Q: The site on this bacterial GTP-binding protein is mostly helical, with acidic and basic side chains scattered around a few valines and aromatic rings. How does a binder cover the nonpolar patches while giving the nearby charges a partner or leaving them in water?

The target is: MIQKHILTEEFPEFAEKIHTLKVEDAHFKKLFDEFDELDHEIYRIESDAEPAADETLNDLRVKRVHLKDGIYQYLTSK

The starting design, a 69-residue minibinder, is: SEERREKLRFYRRLLRDYRREFREQKSRVRRKIEAADDEEERERYSERYARVKRNERRYIEIIERLERR

Predicted structure:
């Protein structure tokens, strides 16, 4: 099943912190927006709403992994 | 430590979710191979299947490297 990656579901233990940081922390807001935009792009490609080469999809997935990792590191540091 | 255990859970959850995504992608491509009426089309989807498998391995290696940091 093709699914969007909802950040509070990816990080359930940080759901409350995510809501707070989205409003109070400009750096986190930027990371959140970058993740949401990237995930939406991946979703469109996986659902065939937007054509793309396999290598493009794979590069975007790698980027998403690095963003998830960076967000996790930021959440545990705060 | 609790911090180390939480980190392990995060990366293991990440691996589980992405293995599921690749399994689903492989299944979709496999169905296209099985449905192809044209040898050229079947070969194209077979090549796609091989690329999905290589990318799955690459992706898993990236996650494992991140965990080891």
């Amino acid at each position: 099943m093709i699914q969007k990656h909802i950040l509070t579901e990816e990080f359930p233990e940080f759901a409350e912190k995510i809501h707070t940081l989205k409003v109070e922390d400009a750096h986190f807001k930027k990371l959140f927006d970058e993740f949401d935009e990237l995930d939406h792009e991946i979703y469109r490609i996986e659902s065939d709403a937007e054509p793309a080469a396999d290598e493009t999809l794979n590069d975007l997935r790698v980027k998403r992994v690095h963003l998830k990792d960076g967000i996790y590191q930021y959440l545990t540091s705060k | 430590s609790e911090e180390r255990r939480e980190k392990l859970r995060f990366y293991r959850r990440l691996l589980r979710d992405y293995r599921r995504e690749f399994r689903e992608q492989k299944s979709r491509v496999r169905r296209k191979i099985e449905a192809a009426d044209d040898e050229e089309e079947r070969e194209r989807y077979s090549e796609r299947y091989a690329r999905v498998k290589r990318n799955e391995r690459r992706y898993i290696e990236i996650i494992e490297r991140l965990e080891r940091r």

A: It lays two helices against the site, mixing nonpolar packing with salt bridges and hydrogen bonds. All structures here are modelled, so every effect on binding is a prediction, not a measurement.

Q: The first step is F10H, in the binder's first helix, where F10 rests against target F11 and Y72. Does it make a weaker binder?

A: Yes, it is predicted to be weaker, so the starting design stays. Histidine keeps both contacts and adds a hydrogen bond to target D69, but a more polar ring probably suits this aromatic patch less well.

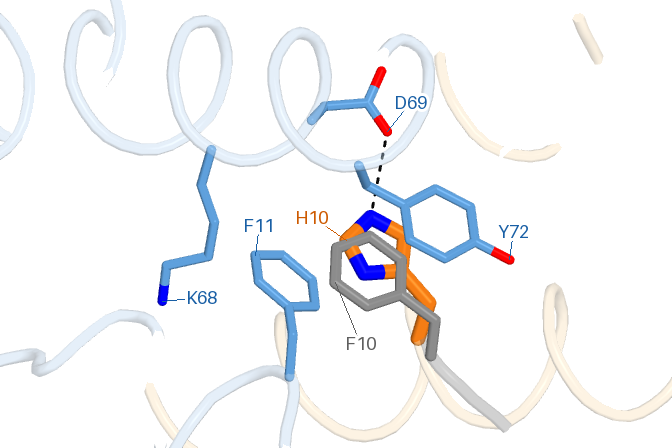
F10H, with the old side chain gray, the new one orange, and target F11, K68, D69 and Y72 blue. Here and below, any dashes link polar atoms that lie close in one sampled model; a bond that most other predictions lack is treated as absent in the text.

Q: In the second helix, binder Y59 lies against target R61, V62 and V65 and hydrogen-bonds to the R61 backbone. How would you describe the impact of Y59T?

A: Strongly positive in the prediction, making this the best design so far. Threonine trades those contacts for a hydrogen bond to target N58, while binder Y18 gains contacts with target R61 and V65, and binder R13 with target P12. Removing the bulky ring may let the first helix settle more closely.

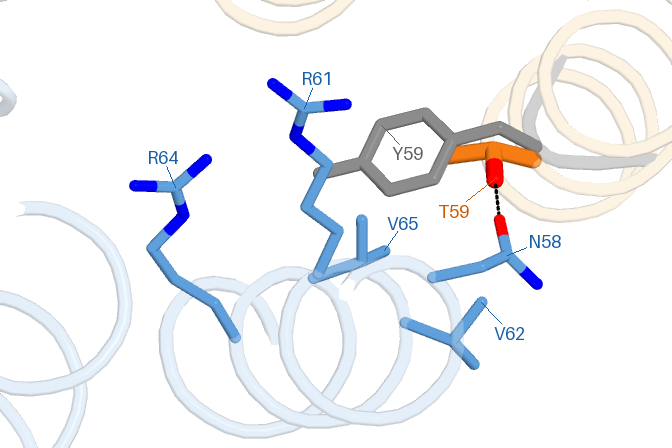
Y59T beside target N58, R61, V62, R64 and V65.

Q: In the binder's first helix, E6 touches target F14 near the like-charged E13, and Q25 hydrogen-bonds to target R61. With T59 in place, does E6K/Q25K strengthen binding?

A: No, predicted binding gets far weaker, and the pair is dropped. K6 only grazes target Y72, K25 puts a positive charge beside target R61, and binder E21 loses its salt bridge to that arginine. Repulsion is a plausible cause, though neither edit is isolated.

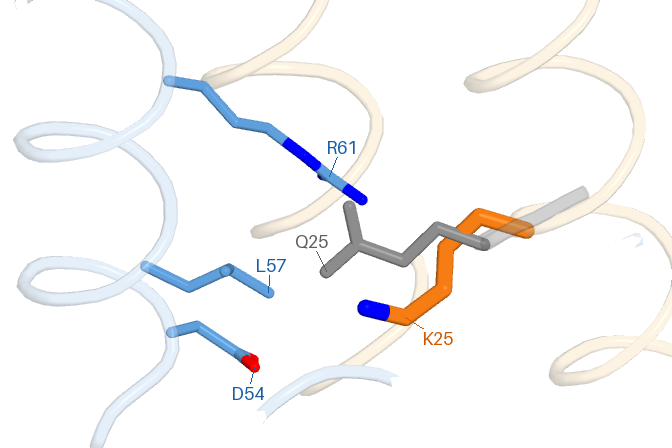
Q25K beside target D54, L57 and R61.

Q: Binder E40, in the second helix, has no lasting contact with the target. Does E40G bind more tightly or more loosely than the best design so far?

A: Neither; it is expected to bind about as well and is not kept. Glycine makes no contact either, so the position is presumably too remote to matter much.

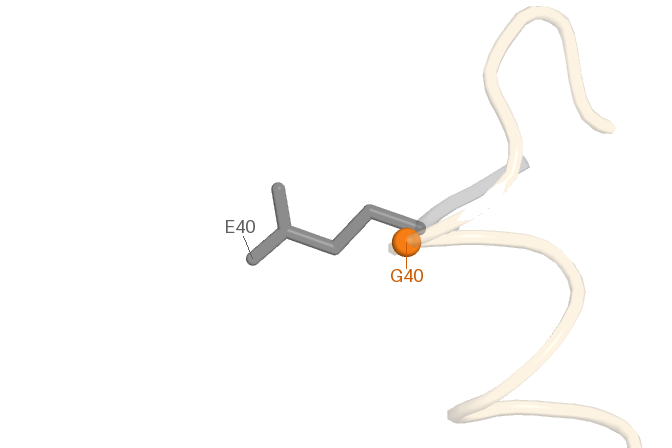
E40G, with no target residue near enough to draw.

Q: Binder Y18, in the first helix, packs against target R61 and V65 and hydrogen-bonds to their backbones and to R64. The binder's terminal R69 pairs with target D69. True or false: Y18A/R69Q boosts affinity.

A: False; computed affinity stays level, and neither edit is kept. Both new residues lack steady contacts, while binder L66 now meets target H66. The contacts do not explain why so much is lost at so little cost.

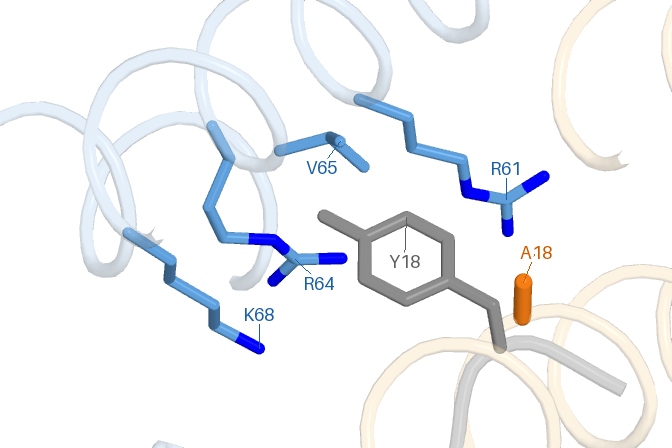
Y18A beside target R61, R64, V65 and K68.

Q: What does Y18A alone do to affinity, taking the same ring away from target R61, R64 and V65?

A: Nothing meaningful in the prediction, so Y18 stays. Alanine again has no steady partner, binder L66 again reaches target H66, and binder R51 loses its salt bridge to target D54. The tyrosine seems dispensable despite its many contacts.

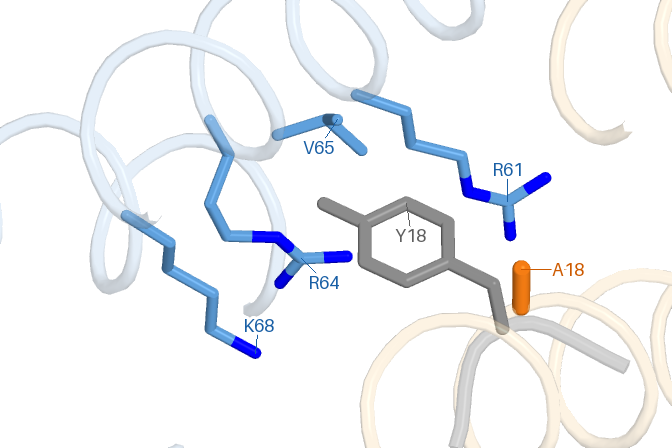
Y18A with target R61, R64, V65 and K68 around it.

Q: Q25M/R69Q replaces the binder's hydrogen-bond partner for target R61 and its salt-bridge partner for target D69. Does that make a weaker binder?

A: Yes, far weaker as modelled, and it is discarded. M25 only brushes target L57 and R61, and Q69 holds nothing steadily. Since R69Q is tolerated alongside Y18A, suspicion falls on methionine, which cannot replace glutamine's hydrogen bond.

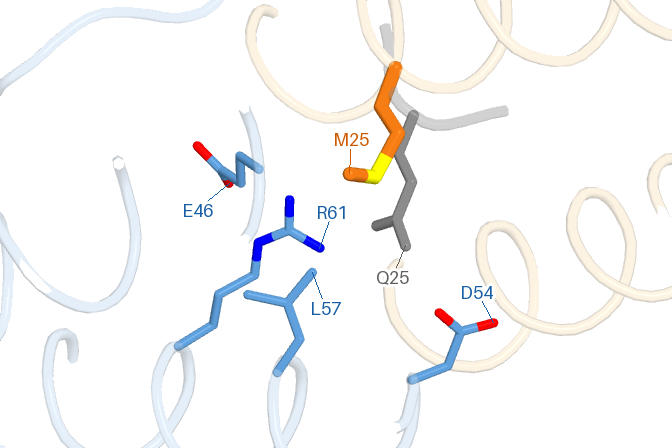
Q25M beside target E46, D54, L57 and R61.

Q: Binder R13, in the first helix, bonds to the target's E10 backbone, touches its P12 and pairs with its E13. Binder L66, in the second, leans on target D69. How would you describe the impact of R13N/L66Y?

A: Very negative, by prediction, so both are rejected. The variant has no reliably modelled position on the target, which leaves no new contacts to interpret and no way to divide the blame.

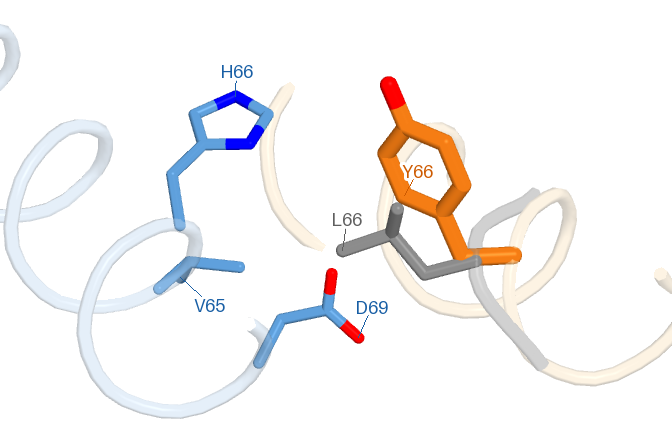
L66Y, with the variant laid onto the earlier design's pose, beside target V65, H66 and D69.

Q: Binder N55, in the second helix, sits against target N58. Does N55H strengthen binding?

A: No, predicted binding stays about the same, and the edit is left out. Histidine spreads across target D54, E55 and N58, but the wider contact may only repay the cost of taking a polar ring out of water.

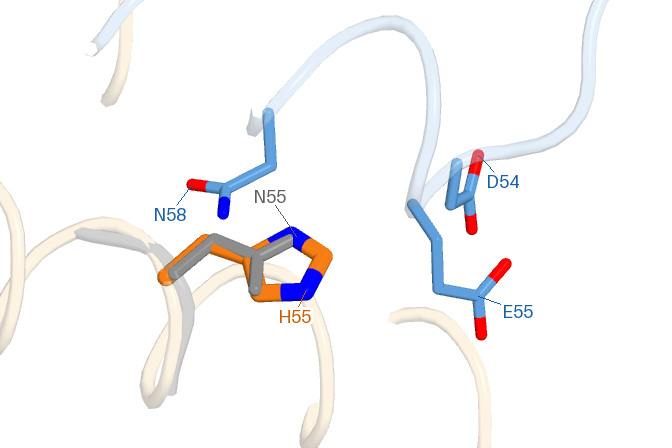
N55H beside target D54, E55 and N58.

Q: In the binder's first helix, the K7 backbone hydrogen-bonds to target Y72, and Q25 bonds to target R61. Does K7M/Q25W bind more tightly or more loosely?

A: Much more loosely, the prediction says, so neither carries forward. M7 keeps the backbone bond and adds packing on target Y72. W25 covers target D54, L57 and R61, but that arginine loses both the hydrogen bond and its salt bridge with binder E21. Added packing probably cannot replace those polar partners, though the edits are not separated.

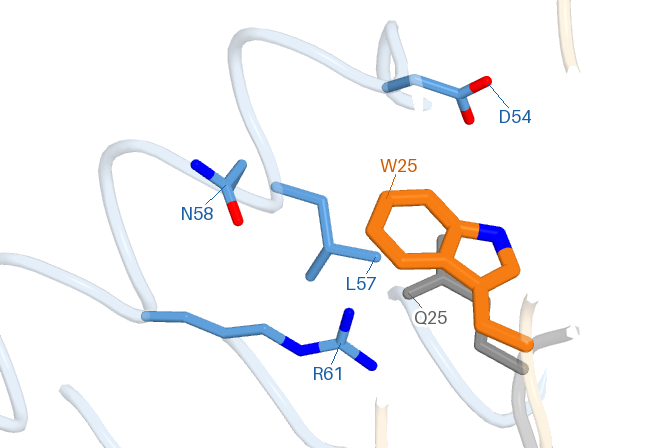
Q25W beside target D54, L57, N58 and R61.

Q: Binder E6 lies by target E13 and F14, and binder Y18 by target R61, R64 and V65. True or false: E6L/Y18A boosts affinity.

A: False; expected affinity stays level, and the pair is set aside. L6 packs against target E13, which gains a salt bridge from binder R9, while A18 has no steady contact and binder R51 loses target D54. Relieving the repulsion between glutamates seems to bring little in this combination.

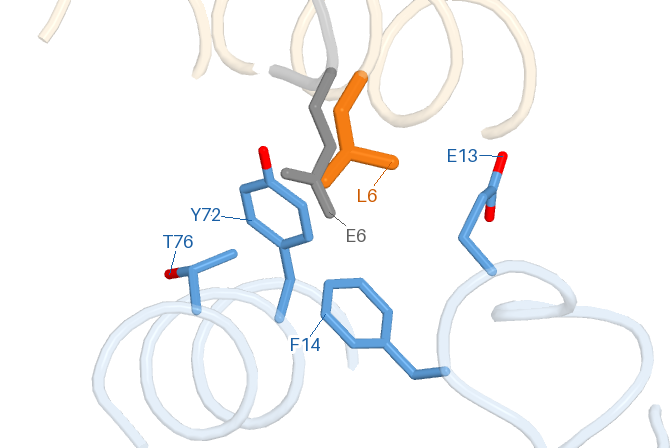
E6L beside target E13, F14, Y72 and T76.

Q: Binder E24, in the first helix, touches target M1 and bonds to its backbone. Binder R58, in the second, forms a salt bridge with target D59. What does E24R/R58F do to affinity?

A: It lowers predicted affinity sharply and is dropped. R24 keeps the contacts with target M1, whereas F58 gives up the salt bridge and lies against target V62. The lost charge pair is the likelier cause, but the charge reversal at binder position 24 could contribute.

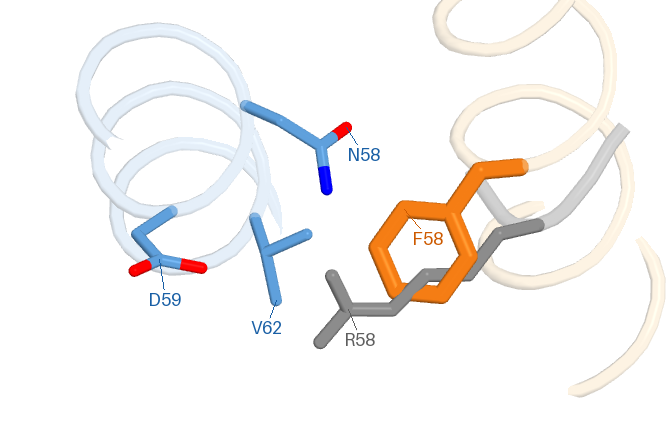
R58F beside target N58, D59 and V62.

Q: R13H replaces the binder arginine that engages target E10, P12 and E13. Does it make a weaker binder?

A: No, modelled binding is essentially unchanged, and R13 stays. Histidine rests on target F11 instead. Either that compensates, or the arginine's exposed polar contacts are worth little.

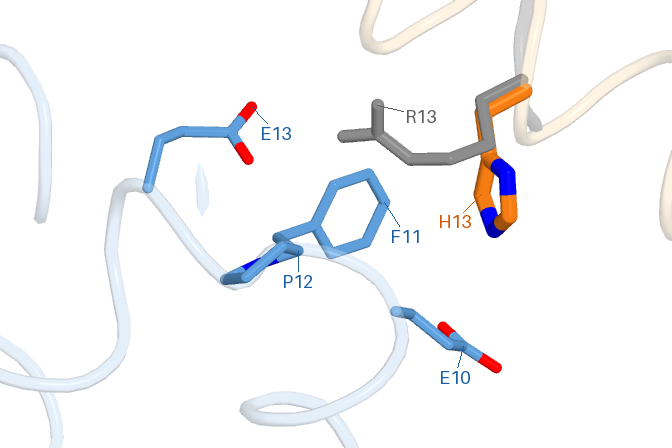
R13H beside target E10, F11, P12 and E13.

Q: Binder E6 sits by target E13 and F14, and binder N55 against target N58. How would you describe the impact of E6L/N55F?

A: Positive in the prediction, and it becomes the best design so far. F55 spans target D54, E55 and N58, and L6 packs against target E13, whose salt bridge passes from binder R13 to R9. Phenylalanine sheds water more easily than histidine, which may make the same footprint more rewarding. Neither edit appears alone, so the credit belongs to the pair.

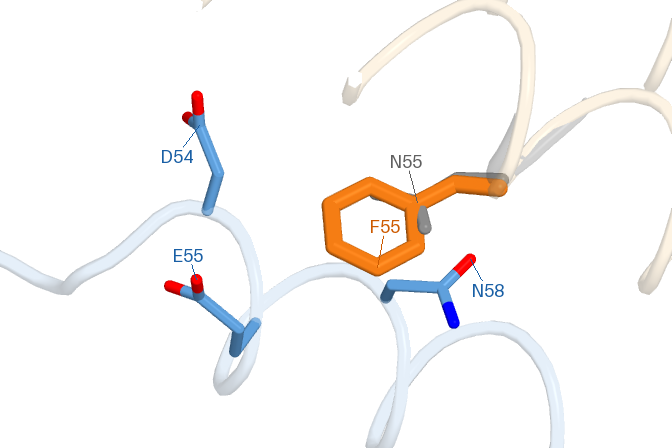
N55F beside target D54, E55 and N58.

Q: In that design, binder T59 still hydrogen-bonds to target N58. Does T59L strengthen binding?

A: No, computed binding gets far weaker, so T59 stays. Leucine finds no steady contact, and the binder sits differently on the target. With tyrosine also disfavored, the position seems to suit a small polar side chain.

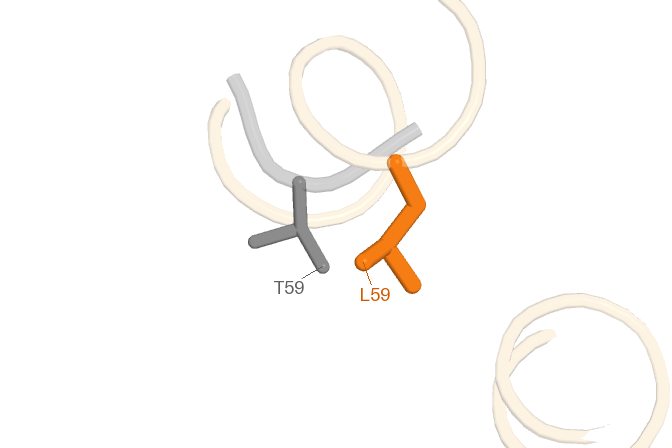
T59L, with the old binder laid onto the new pose and no target residue near enough to draw.

Q: In the binder's second helix, R51 pairs with target D54 and E55, and I62 touches target V62. Does R51M/I62K bind more tightly or more loosely?

A: More loosely, as predicted, and it is not kept. M51 touches target E55 without either salt bridge, while K62 lies along target V62 and H66. Removing a positive charge from the acidic patch may be the cost, though the lysine could share the blame.

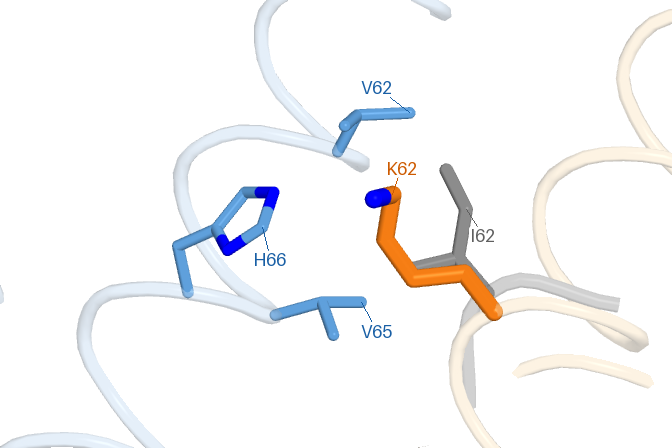
I62K beside target V62, V65 and H66.

Q: Binder E24 holds target M1, and binder I62 rests on target V62. True or false: E24N/I62E boosts affinity.

A: False; predicted affinity holds level, and the edits are not adopted. N24 lets go of target M1, while E62 packs against target H66 and hydrogen-bonds to it. That new bond may offset the losses.

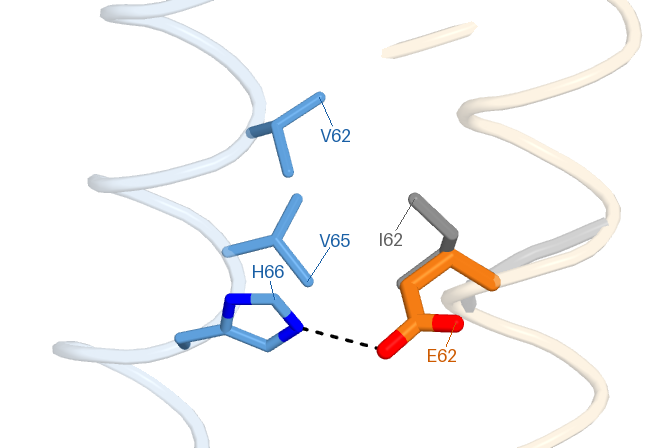
I62E beside target V62, V65 and H66.

Q: Which design comes out best overall?

A: The one carrying E6L/N55F/Y59T. It is predicted to bind far better than the start, with a confidently modelled interface.

Its sequence is: SEERRLKLRFYRRLLRDYRREFREQKSRVRRKIEAADDEEERERYSERYARVKRFERRTIEIIERLERR

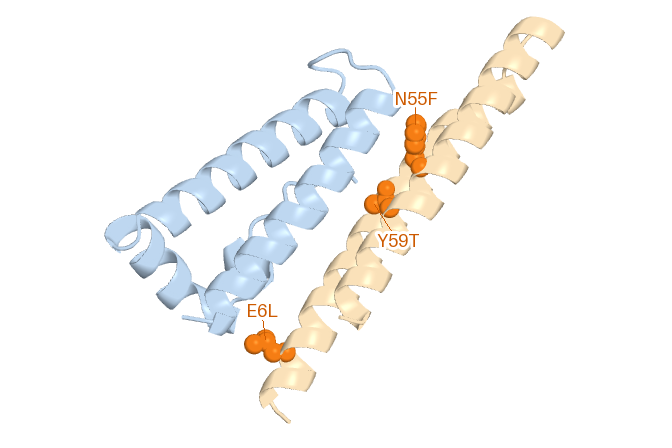
The whole final complex, with the target pale blue, the binder pale orange, and the side chains changed by E6L/N55F/Y59T as orange spheres.

Q: What does this target want from a binder?

A: The single edits speak most clearly. The predictions favor a small polar threonine at binder position 59, facing target N58, over tyrosine or leucine. At binder position 10 they favor phenylalanine over histidine against target F11 and Y72. They also favor nonpolar L6 and F55 together, lying against target E13 and the target's D54, E55 and N58 patch respectively.

Paired edits suggest, less firmly, keeping partners for the target's charges: binder Q25 for target R61, binder R58 for target D59, and binder R51 for target D54 and E55. Every step that replaces Q25 is predicted to bind far worse. By contrast, binder positions 13, 18, 24, 62 and 69 each tolerate a replacement in at least one variant, so a contact alone does not show that a residue matters.

The predictions argue against bulk at binder position 59, a positive or hydrophobic side chain at 25, the R13N/L66Y combination, and trading the salt bridges at 51 and 58 for nonpolar packing.